What stands out at this site is a tyrosine near the target's C-terminal end, on a helix that also carries acidic residues. A binder here has to suit both an aromatic ring and negative charge. The target is a DNA-binding helix-turn-helix protein from *Anaerofustis stercorihominis*, possibly just one domain of it.

Target sequence: MHAIYKSDTSLISAITKRIIRISEERKISIHSLAESSGIPPTTVYSLFDGKSQNPGIGVIYSLSRALDMKMDEFFSCDEMEELYKSELK

The binder is a 92-residue minibinder, and the parent sequence at the outset is this one.

Starting binder sequence: SEEDEEVLELFKKAIKHIFRLIDDGKISLDRADEDLNLVFKLQQFYVKGVEISDEDLEKFEDFISRAKAKGNDELYNALKSILKYIKKKMSQ

In silico complex, binder last:
């Protein structure tokens, strides 16, 4: 929906879509991911509830490490490409 | 526009290089967070017209200087090009 461009959360949406897709592929729960990352579950859940508008990069880094992914690898994905395409609209 | 696509590729490139610095342990997470937030803020100005301050521009010029001083040439070149397009957009 075009109203997404007026949202300040499109980057967070791309990040959460990436996490959901990886979690589905690896058959892990968000709770399990939060535990393995050492991030409080409430902090991780807030990314998906839309309550967090600007998570610190440390949170994203800890999640990427829990997924055994480099930051560069984590952000080289279809979800981020779709974000950039939507920004051109 | 073709120019807008080119500029967004510059932002993407800058962000990717910051991520590589994080992965290689060449930048602290606190510094990376500051630098990433600044790049995102400039992107939002470019794409959506979200206002940026003179202080934001000063911090971005400091970031360009740090990239050059540390020998991060690809990052430096991307940031310089971004600044040029930002100033062009500000004049419109």
């Amino acid at each position: 929906m075009h109203a997404i461009y007026k949202s300040d959360t499109s980057l967070i949406s791309a990040i959460t879509k990436r996490i959901i897709r990886i979690s589905e592929e690896r058959k892990i729960s968000i709770h399990s991911l939060a535990e393995s990352s050492g991030i409080p579950p409430t902090t991780v859940y807030s990314l998906f509830d839309g309550k967090s508008q600007n998570p610190g990069i440390g949170v994203i880094y800890s999640l990427s490490r829990a997924l055994d992914m480099k930051m560069d690898e984590f952000f080289s994905c279809d979800e981020m490409e779709e974000l950039y395409k939507s920004e051109l609209k | 526009s073709e120019e807008d696509e080119e500029v967004l590729e510059l932002f993407k490139k800058a962000i990717k290089h910051i991520f590589r610095l994080i992965d290689d342990g060449k930048i602290s997470l606190d510094r990376a967070d500051e630098d990433l937030n600044l790049v995102f803020k400039l992107q939002q100005f470019y794409v959506k017209g979200v206002e940026i301050s003179d202080e934001d521009l000063e911090k971005f010029e400091d970031f360009i200087s740090r990239a050059k001083a540390k020998g991060n040439d690809e990052l430096y070149n991307a940031l310089k090009s971004i600044l040029k397009y930002i100033k062009k957009k500000m004049s419109q």

The tyrosine is Y84 of the target, with E81 and E87 on the same helix. Elsewhere the site offers acidic D72, basic K70, and greasy or aromatic residues: L11, I57, Y61, M71 and F75. The binder meets all this with its first two helices. Both the structures and the binding outcomes below come from computer prediction; nobody has measured them.

Each design mutates the best sequence so far, which I call the parent sequence.

### Design 1: V47F

V47F, on binder helix 2, is predicted to improve binding by a large margin, so F47 is carried forward. V47 rests against target E87, and F47 still does. The other gains are on binder helix 1: L8 and I15 now touch target Y84, and I22 reaches M71. The larger aromatic side chain probably favors this closer fit, though its own listed contact hasn't changed.

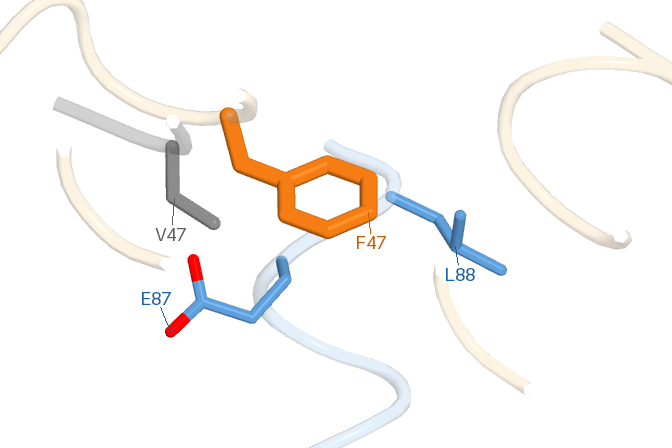
Close-up of V47F, with the old side chain in gray, the new one in orange and target residues E87 and L88 in blue. Dashes in these pictures mark polar contacts in a single prediction; the text follows the consensus of the predictions, so the two can differ.

### Design 2: K12A

K12A, on binder helix 1, brings a large predicted loss, and K12 stays. In the parent sequence, K12 forms a salt bridge with target E81 and lies against Y84. A12 has no steady contact with the target. The likely reason is simple: alanine has neither the charge nor the length to replace lysine here.

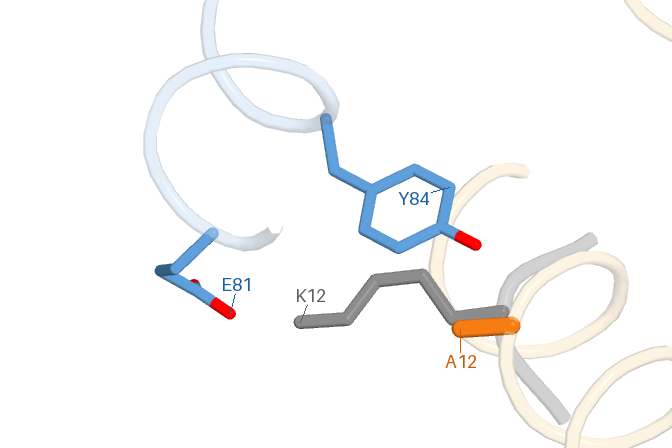
Close-up of K12A with target residues E81 and Y84.

### Design 3: Q43H

Q43H, on binder helix 2, is predicted to bind far more weakly, so the parent sequence keeps Q43. Q43 hydrogen-bonds to target E87; H43 touches E87 without that bond. Binder I15 also loses its contact with Y84. Losing a polar interaction with an acidic residue probably contributes.

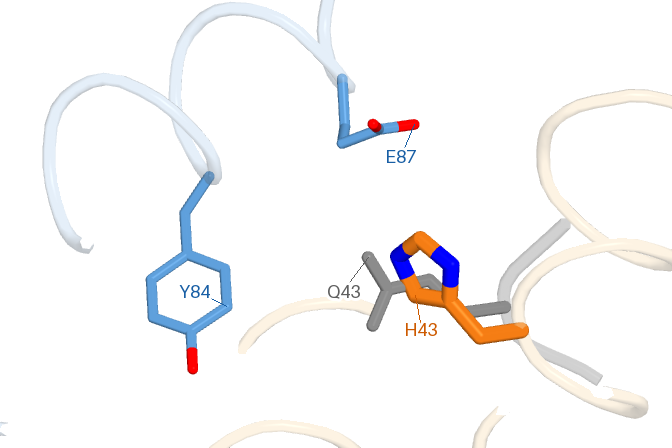
Close-up of Q43H with target residues Y84 and E87.

### Design 4: L36E

L36E, on binder helix 2, is predicted to impair binding severely and is dropped. L36 sits on target I57, whereas E36 only grazes M1, L11 and I57. Binder I22 picks up I57, but I15 loses Y84 and Q43 loses its hydrogen bond to E87. A charged side chain is probably a poor match for these greasy neighbors.

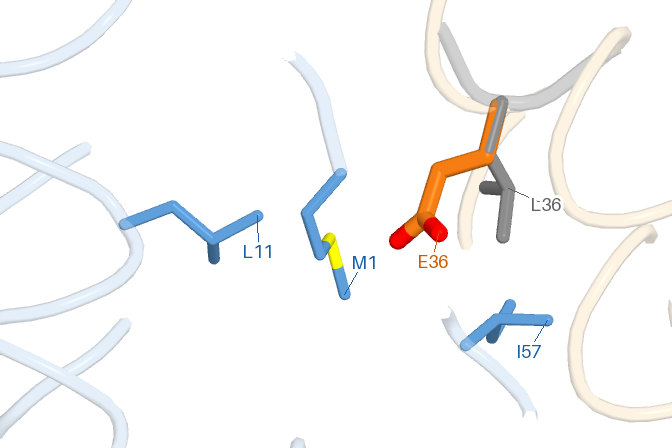
Close-up of L36E with target residues M1, L11 and I57.

### Design 5: F40I

F40I, also on binder helix 2, is a poorer predicted binder than the parent sequence, which keeps F40. The phenylalanine rests on target L11; the isoleucine makes only glancing contact with it. The I15 contact with Y84 and the Q43 hydrogen bond to E87 disappear too. Isoleucine is greasy as well, so the smaller, non-aromatic shape is the likelier problem.

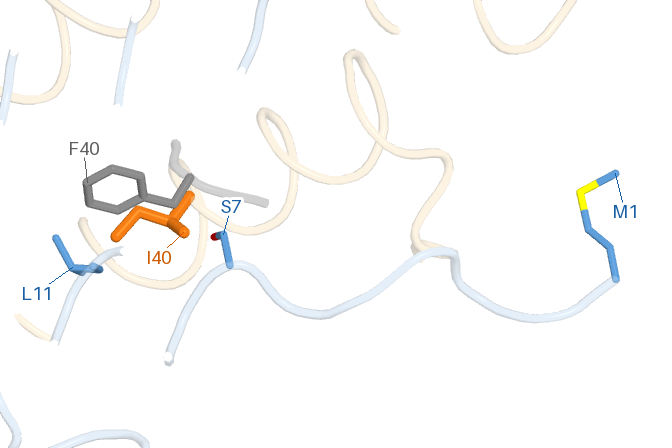
Close-up of F40I with target residues M1, S7 and L11.

### Design 6: K12R

K12R returns to binder helix 1 with a mutation that keeps the positive charge, yet it is predicted to bind more weakly. K12 remains in the parent sequence. R12 preserves both the salt bridge to target E81 and the contact with Y84, so the local contacts don't explain the loss. Elsewhere, binder F40 gains Y5, while I15 loses Y84 and Q43 loses its bond to E87. Arginine's bulkier head group may fit less well.

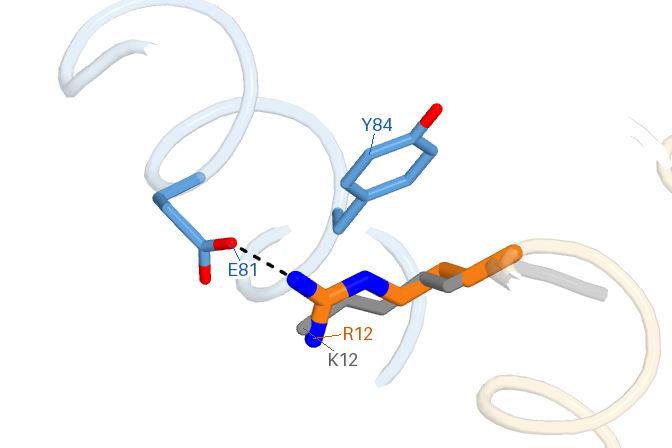
Close-up of K12R with target residues E81 and Y84.

### Design 7: D23N

D23N, on binder helix 1, comes with a large predicted loss, so D23 stays. D23 touches target K70 and M71 and hydrogen-bonds to the backbone of M71 and D72. N23 keeps K70 and the M71 backbone bond, and bonds to D72 differently. Binder K16 loses its salt bridge with D72, and I15 loses Y84. Asparagine is close to aspartate in size, so the missing negative charge beside K70 is a plausible cause.

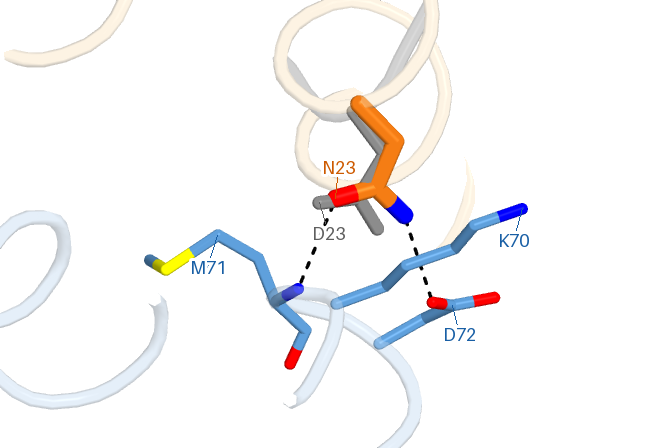
Close-up of D23N with target residues K70, M71 and D72.

### Design 8: K12L

K12L is predicted to be a far weaker binder than the parent sequence, and K12 is retained. L12 still touches target Y84 and adds F75, but it can't form the salt bridge with E81. The whole binder shifts: L8 gains K85 and Q43 bonds to Y84, while K16 loses its salt bridge with D72 and D33 its bond to the backbone of I57. Greasy contact apparently doesn't make up for the lost charge.

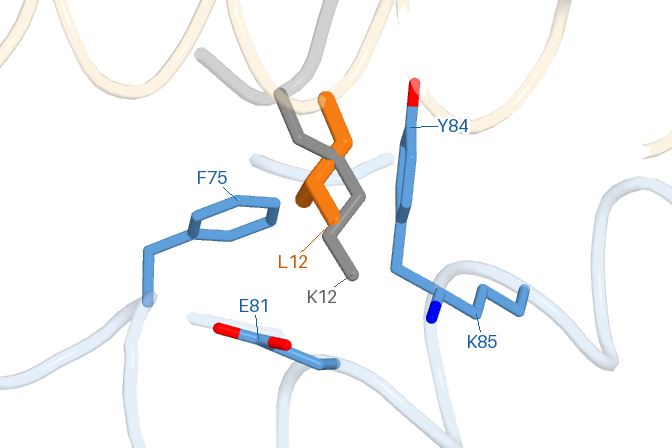
Close-up of K12L with target residues F75, E81, Y84 and K85.

### Design 9: L29M

L29M, on binder helix 2, leaves predicted binding about where it was, and the parent sequence keeps L29. Leucine touches target I57 and Y61; methionine touches both and adds G58. The two side chains are similarly greasy, which fits the lack of a clear change.

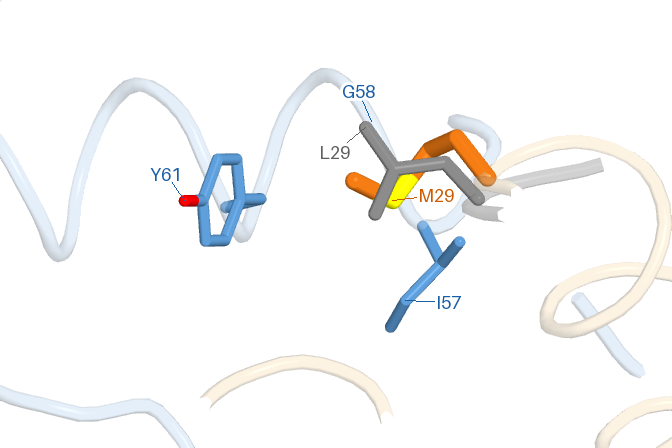
Close-up of L29M with target residues I57, G58 and Y61.

### Design 10: L36Y

L36Y is predicted to impair binding, so L36 remains. Y36 keeps target I57 and even adds L11, but binder I15 loses Y84. More local contact doesn't bring a better prediction here. Perhaps the larger, partly polar tyrosine is harder to accommodate than leucine.

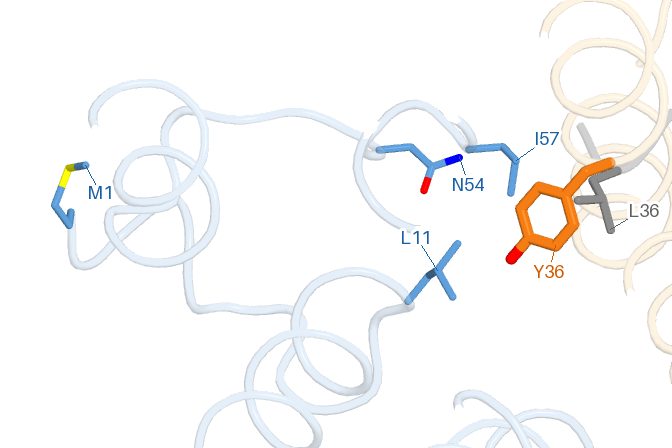
Close-up of L36Y with target residues M1, L11, N54 and I57.

### Design 11: D4L

D4L, near the start of binder helix 1, makes no clear difference to predicted binding and isn't carried forward. Both D4 and L4 merely brush target L88, and no other contact changes. With so little contact either way, the side chain probably has little influence.

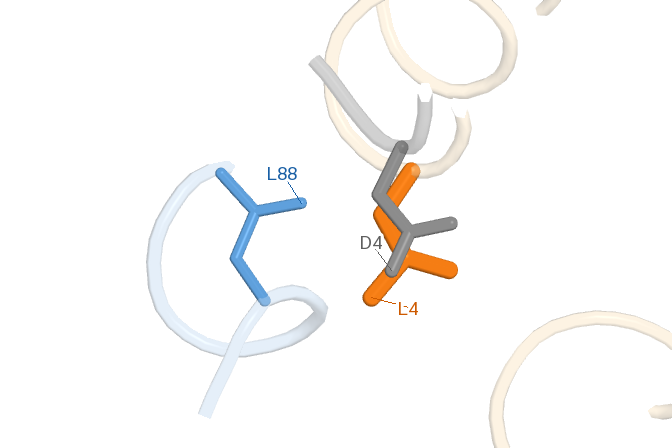
Close-up of D4L with target residue L88.

### Design 12: K16Y

K16Y, on binder helix 1, is a poorer predicted binder, and K16 stays. The lysine forms a salt bridge with target D72 and hydrogen-bonds to S76. Y16 instead touches F75 and bonds to its backbone. Binder D23 now sits near D72, like charge facing like, while I15 loses Y84 and Q43 loses E87. Losing the positive charge beside D72 is the likeliest reason.

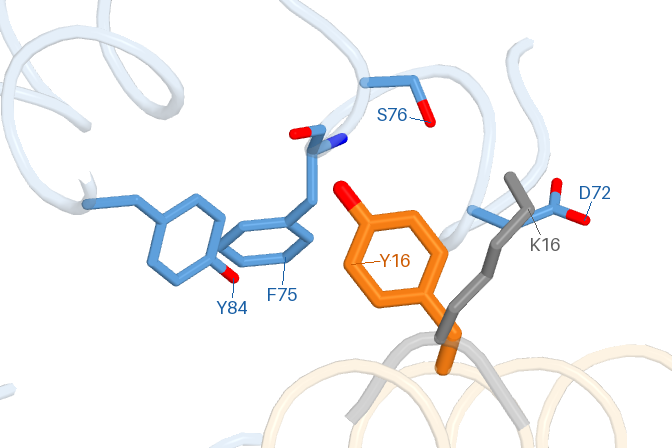
Close-up of K16Y with target residues D72, F75, S76 and Y84.

### Design 13: K12Y

K12Y takes a large predicted loss, leaving K12 in the parent sequence. Y12 has plenty to touch on the target, namely F75, E81 and Y84, plus a hydrogen bond to the backbone of F75. It has no positive charge for E81, though, and the binder shifts again, costing K16 its salt bridge with D72. The missing charge probably outweighs the added aromatic contact.

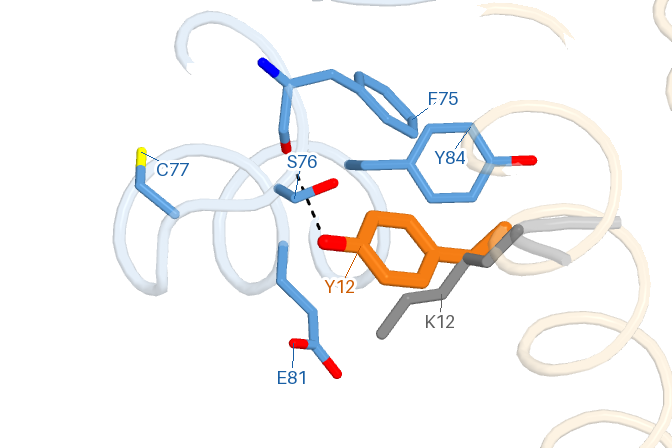
Close-up of K12Y with target residues F75, S76, C77, E81 and Y84.

### Design 14: F19S

F19S, on binder helix 1, is predicted to bind more weakly, and F19 is kept. Phenylalanine covers target M71, D72 and F75. Serine still touches M71 and F75 and hydrogen-bonds to D72, while binder I15 gains F75. The new polar bond probably can't replace the greasy surface of the lost ring.

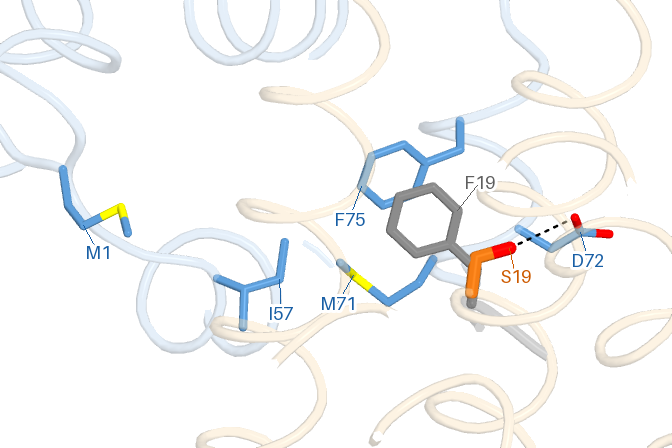
Close-up of F19S with target residues M1, I57, M71, D72 and F75.

### Design 15: D23Q

D23Q is predicted to impair binding badly, so D23 remains. Q23 keeps target K70 and the bond to the M71 backbone, but not the one to D72's backbone. The binder shifts: N37 gains I4, while K16 loses its salt bridge with D72 and Q43 its bond to E87. As with asparagine, the negative charge is gone, and glutamine is also longer.

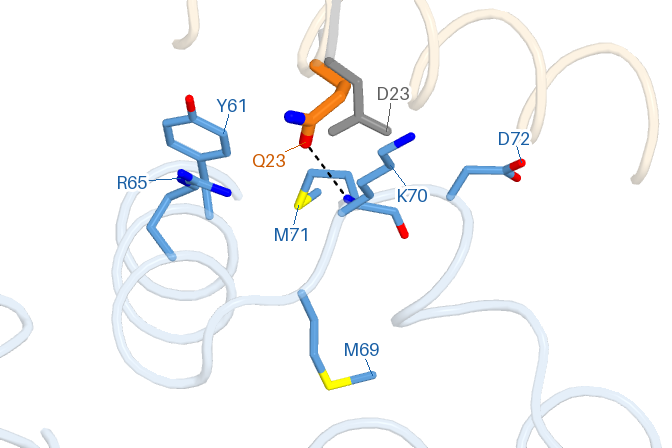
Close-up of D23Q with target residues Y61, R65, M69, K70, M71 and D72.

### Design 16: F47H

F47H, on binder helix 2, is a better predicted binder, so H47 replaces F47 in the parent sequence. Contacts don't account for the gain: F47 rests on target E87, while H47 only skims E87 and L88. One possibility is that a polar ring, which can carry positive charge, suits this acidic neighborhood better than a purely greasy one.

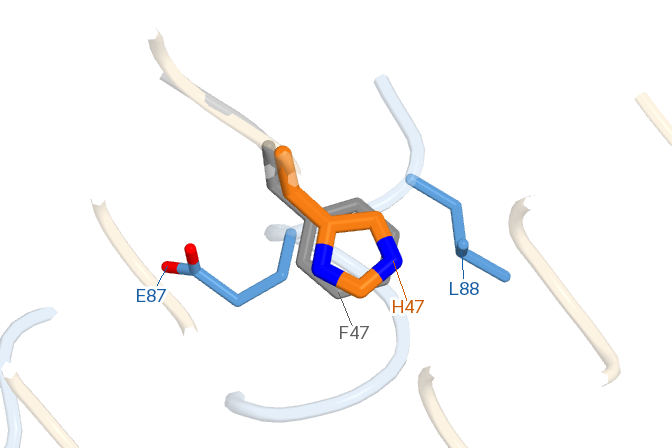
Close-up of F47H with target residues E87 and L88.

### Design 17: R20K

R20K, on binder helix 1, gives essentially unchanged predicted binding, and R20 stays. Arginine touches target D72 and forms a salt bridge with it; lysine keeps the touch but not the salt bridge. Both are positively charged, which may be enough at this spot.

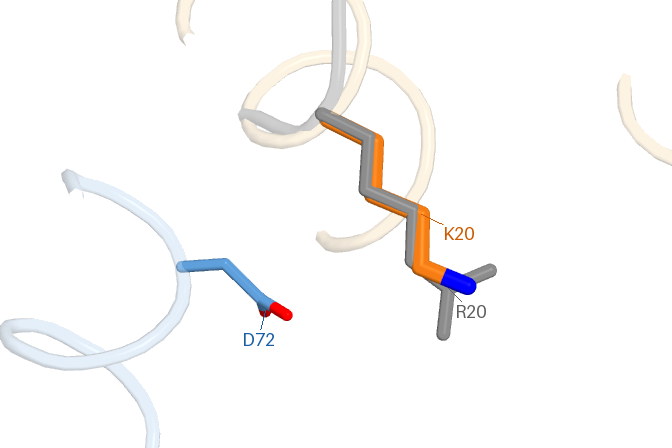
Close-up of R20K with target residue D72.

### Design 18: K48L

K48L, on binder helix 2, brings a predicted loss, so K48 is retained. K48 lies against target E87 and hydrogen-bonds to the backbone of K89. L48 keeps only the E87 contact, even as binder F40 gains M80 and H47 settles on L88. A greasy side chain is probably a poor trade for a positive one beside glutamate.

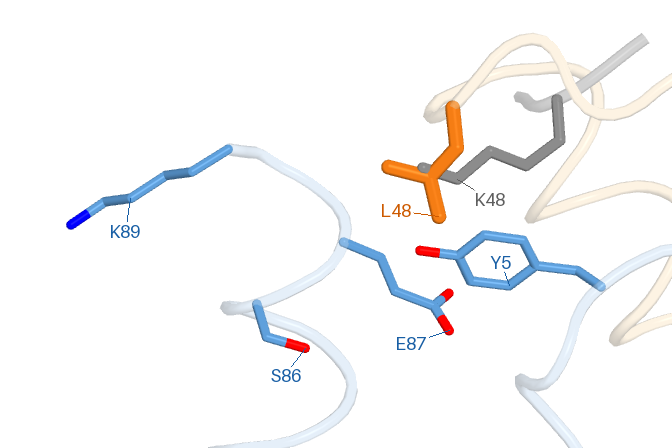
Close-up of K48L with target residues Y5, S86, E87 and K89.

### Design 19: A78V

A78V, on binder helix 4, has no clear effect on predicted binding and isn't adopted. Neither side chain has a steady target contact, so a small increase in greasy bulk here would be expected to matter little.

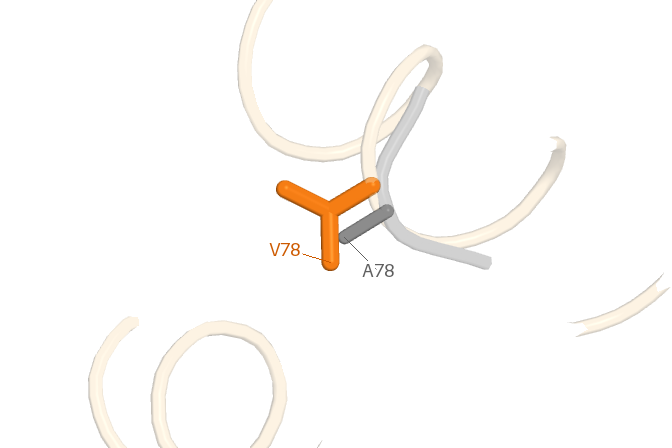
Close-up of A78V, where no target residue is close enough to be drawn.

### Where it ends up

The best design is the starting sequence with one net change, V47H, reached by way of F47. It is predicted to bind far more tightly than the start.

Final binder sequence: SEEDEEVLELFKKAIKHIFRLIDDGKISLDRADEDLNLVFKLQQFYHKGVEISDEDLEKFEDFISRAKAKGNDELYNALKSILKYIKKKMSQ

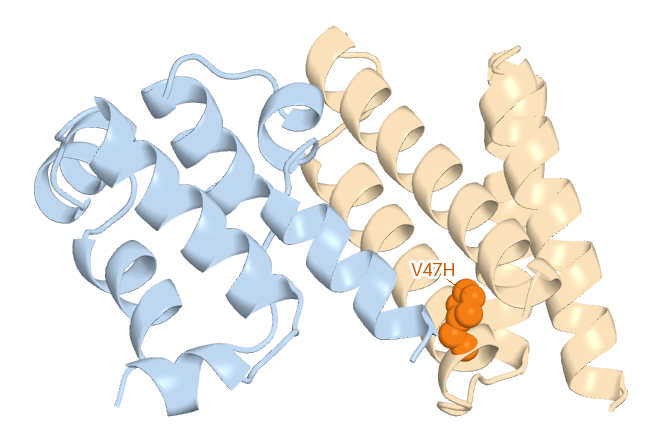
The whole final complex, with the target in pale blue, the binder in pale orange and the side chains that differ from the start as orange spheres.

### What this target wants from a binder

The predictions favor positive charge facing the target's acids. At binder position 12, lysine beats alanine, leucine, tyrosine and even arginine, so charge matters but isn't the whole story. Lysine also beats tyrosine at 16, near D72, and leucine at 48, near E87. At 20, arginine and lysine do about equally well.

Position 23 favors aspartate, near K70 and the M71–D72 backbone; both uncharged amides fare far worse. Position 43 favors glutamine over histidine near E87. At 47, histidine is preferred to phenylalanine, and phenylalanine to valine, for reasons the contacts leave open.

The greasy patches favor phenylalanine at 19 and 40, and leucine at 36, where glutamate fares worse than tyrosine. Position 29 accepts leucine or methionine. Positions 4 and 78 look permissive, at least to the single mutation tried at each.

What to avoid, then, is stripping charge from 12, 16 or 23, putting an acid at 36, or judging a mutation by its new contacts alone. Many of these mutations also disturb contacts elsewhere, so the reasons remain inferences.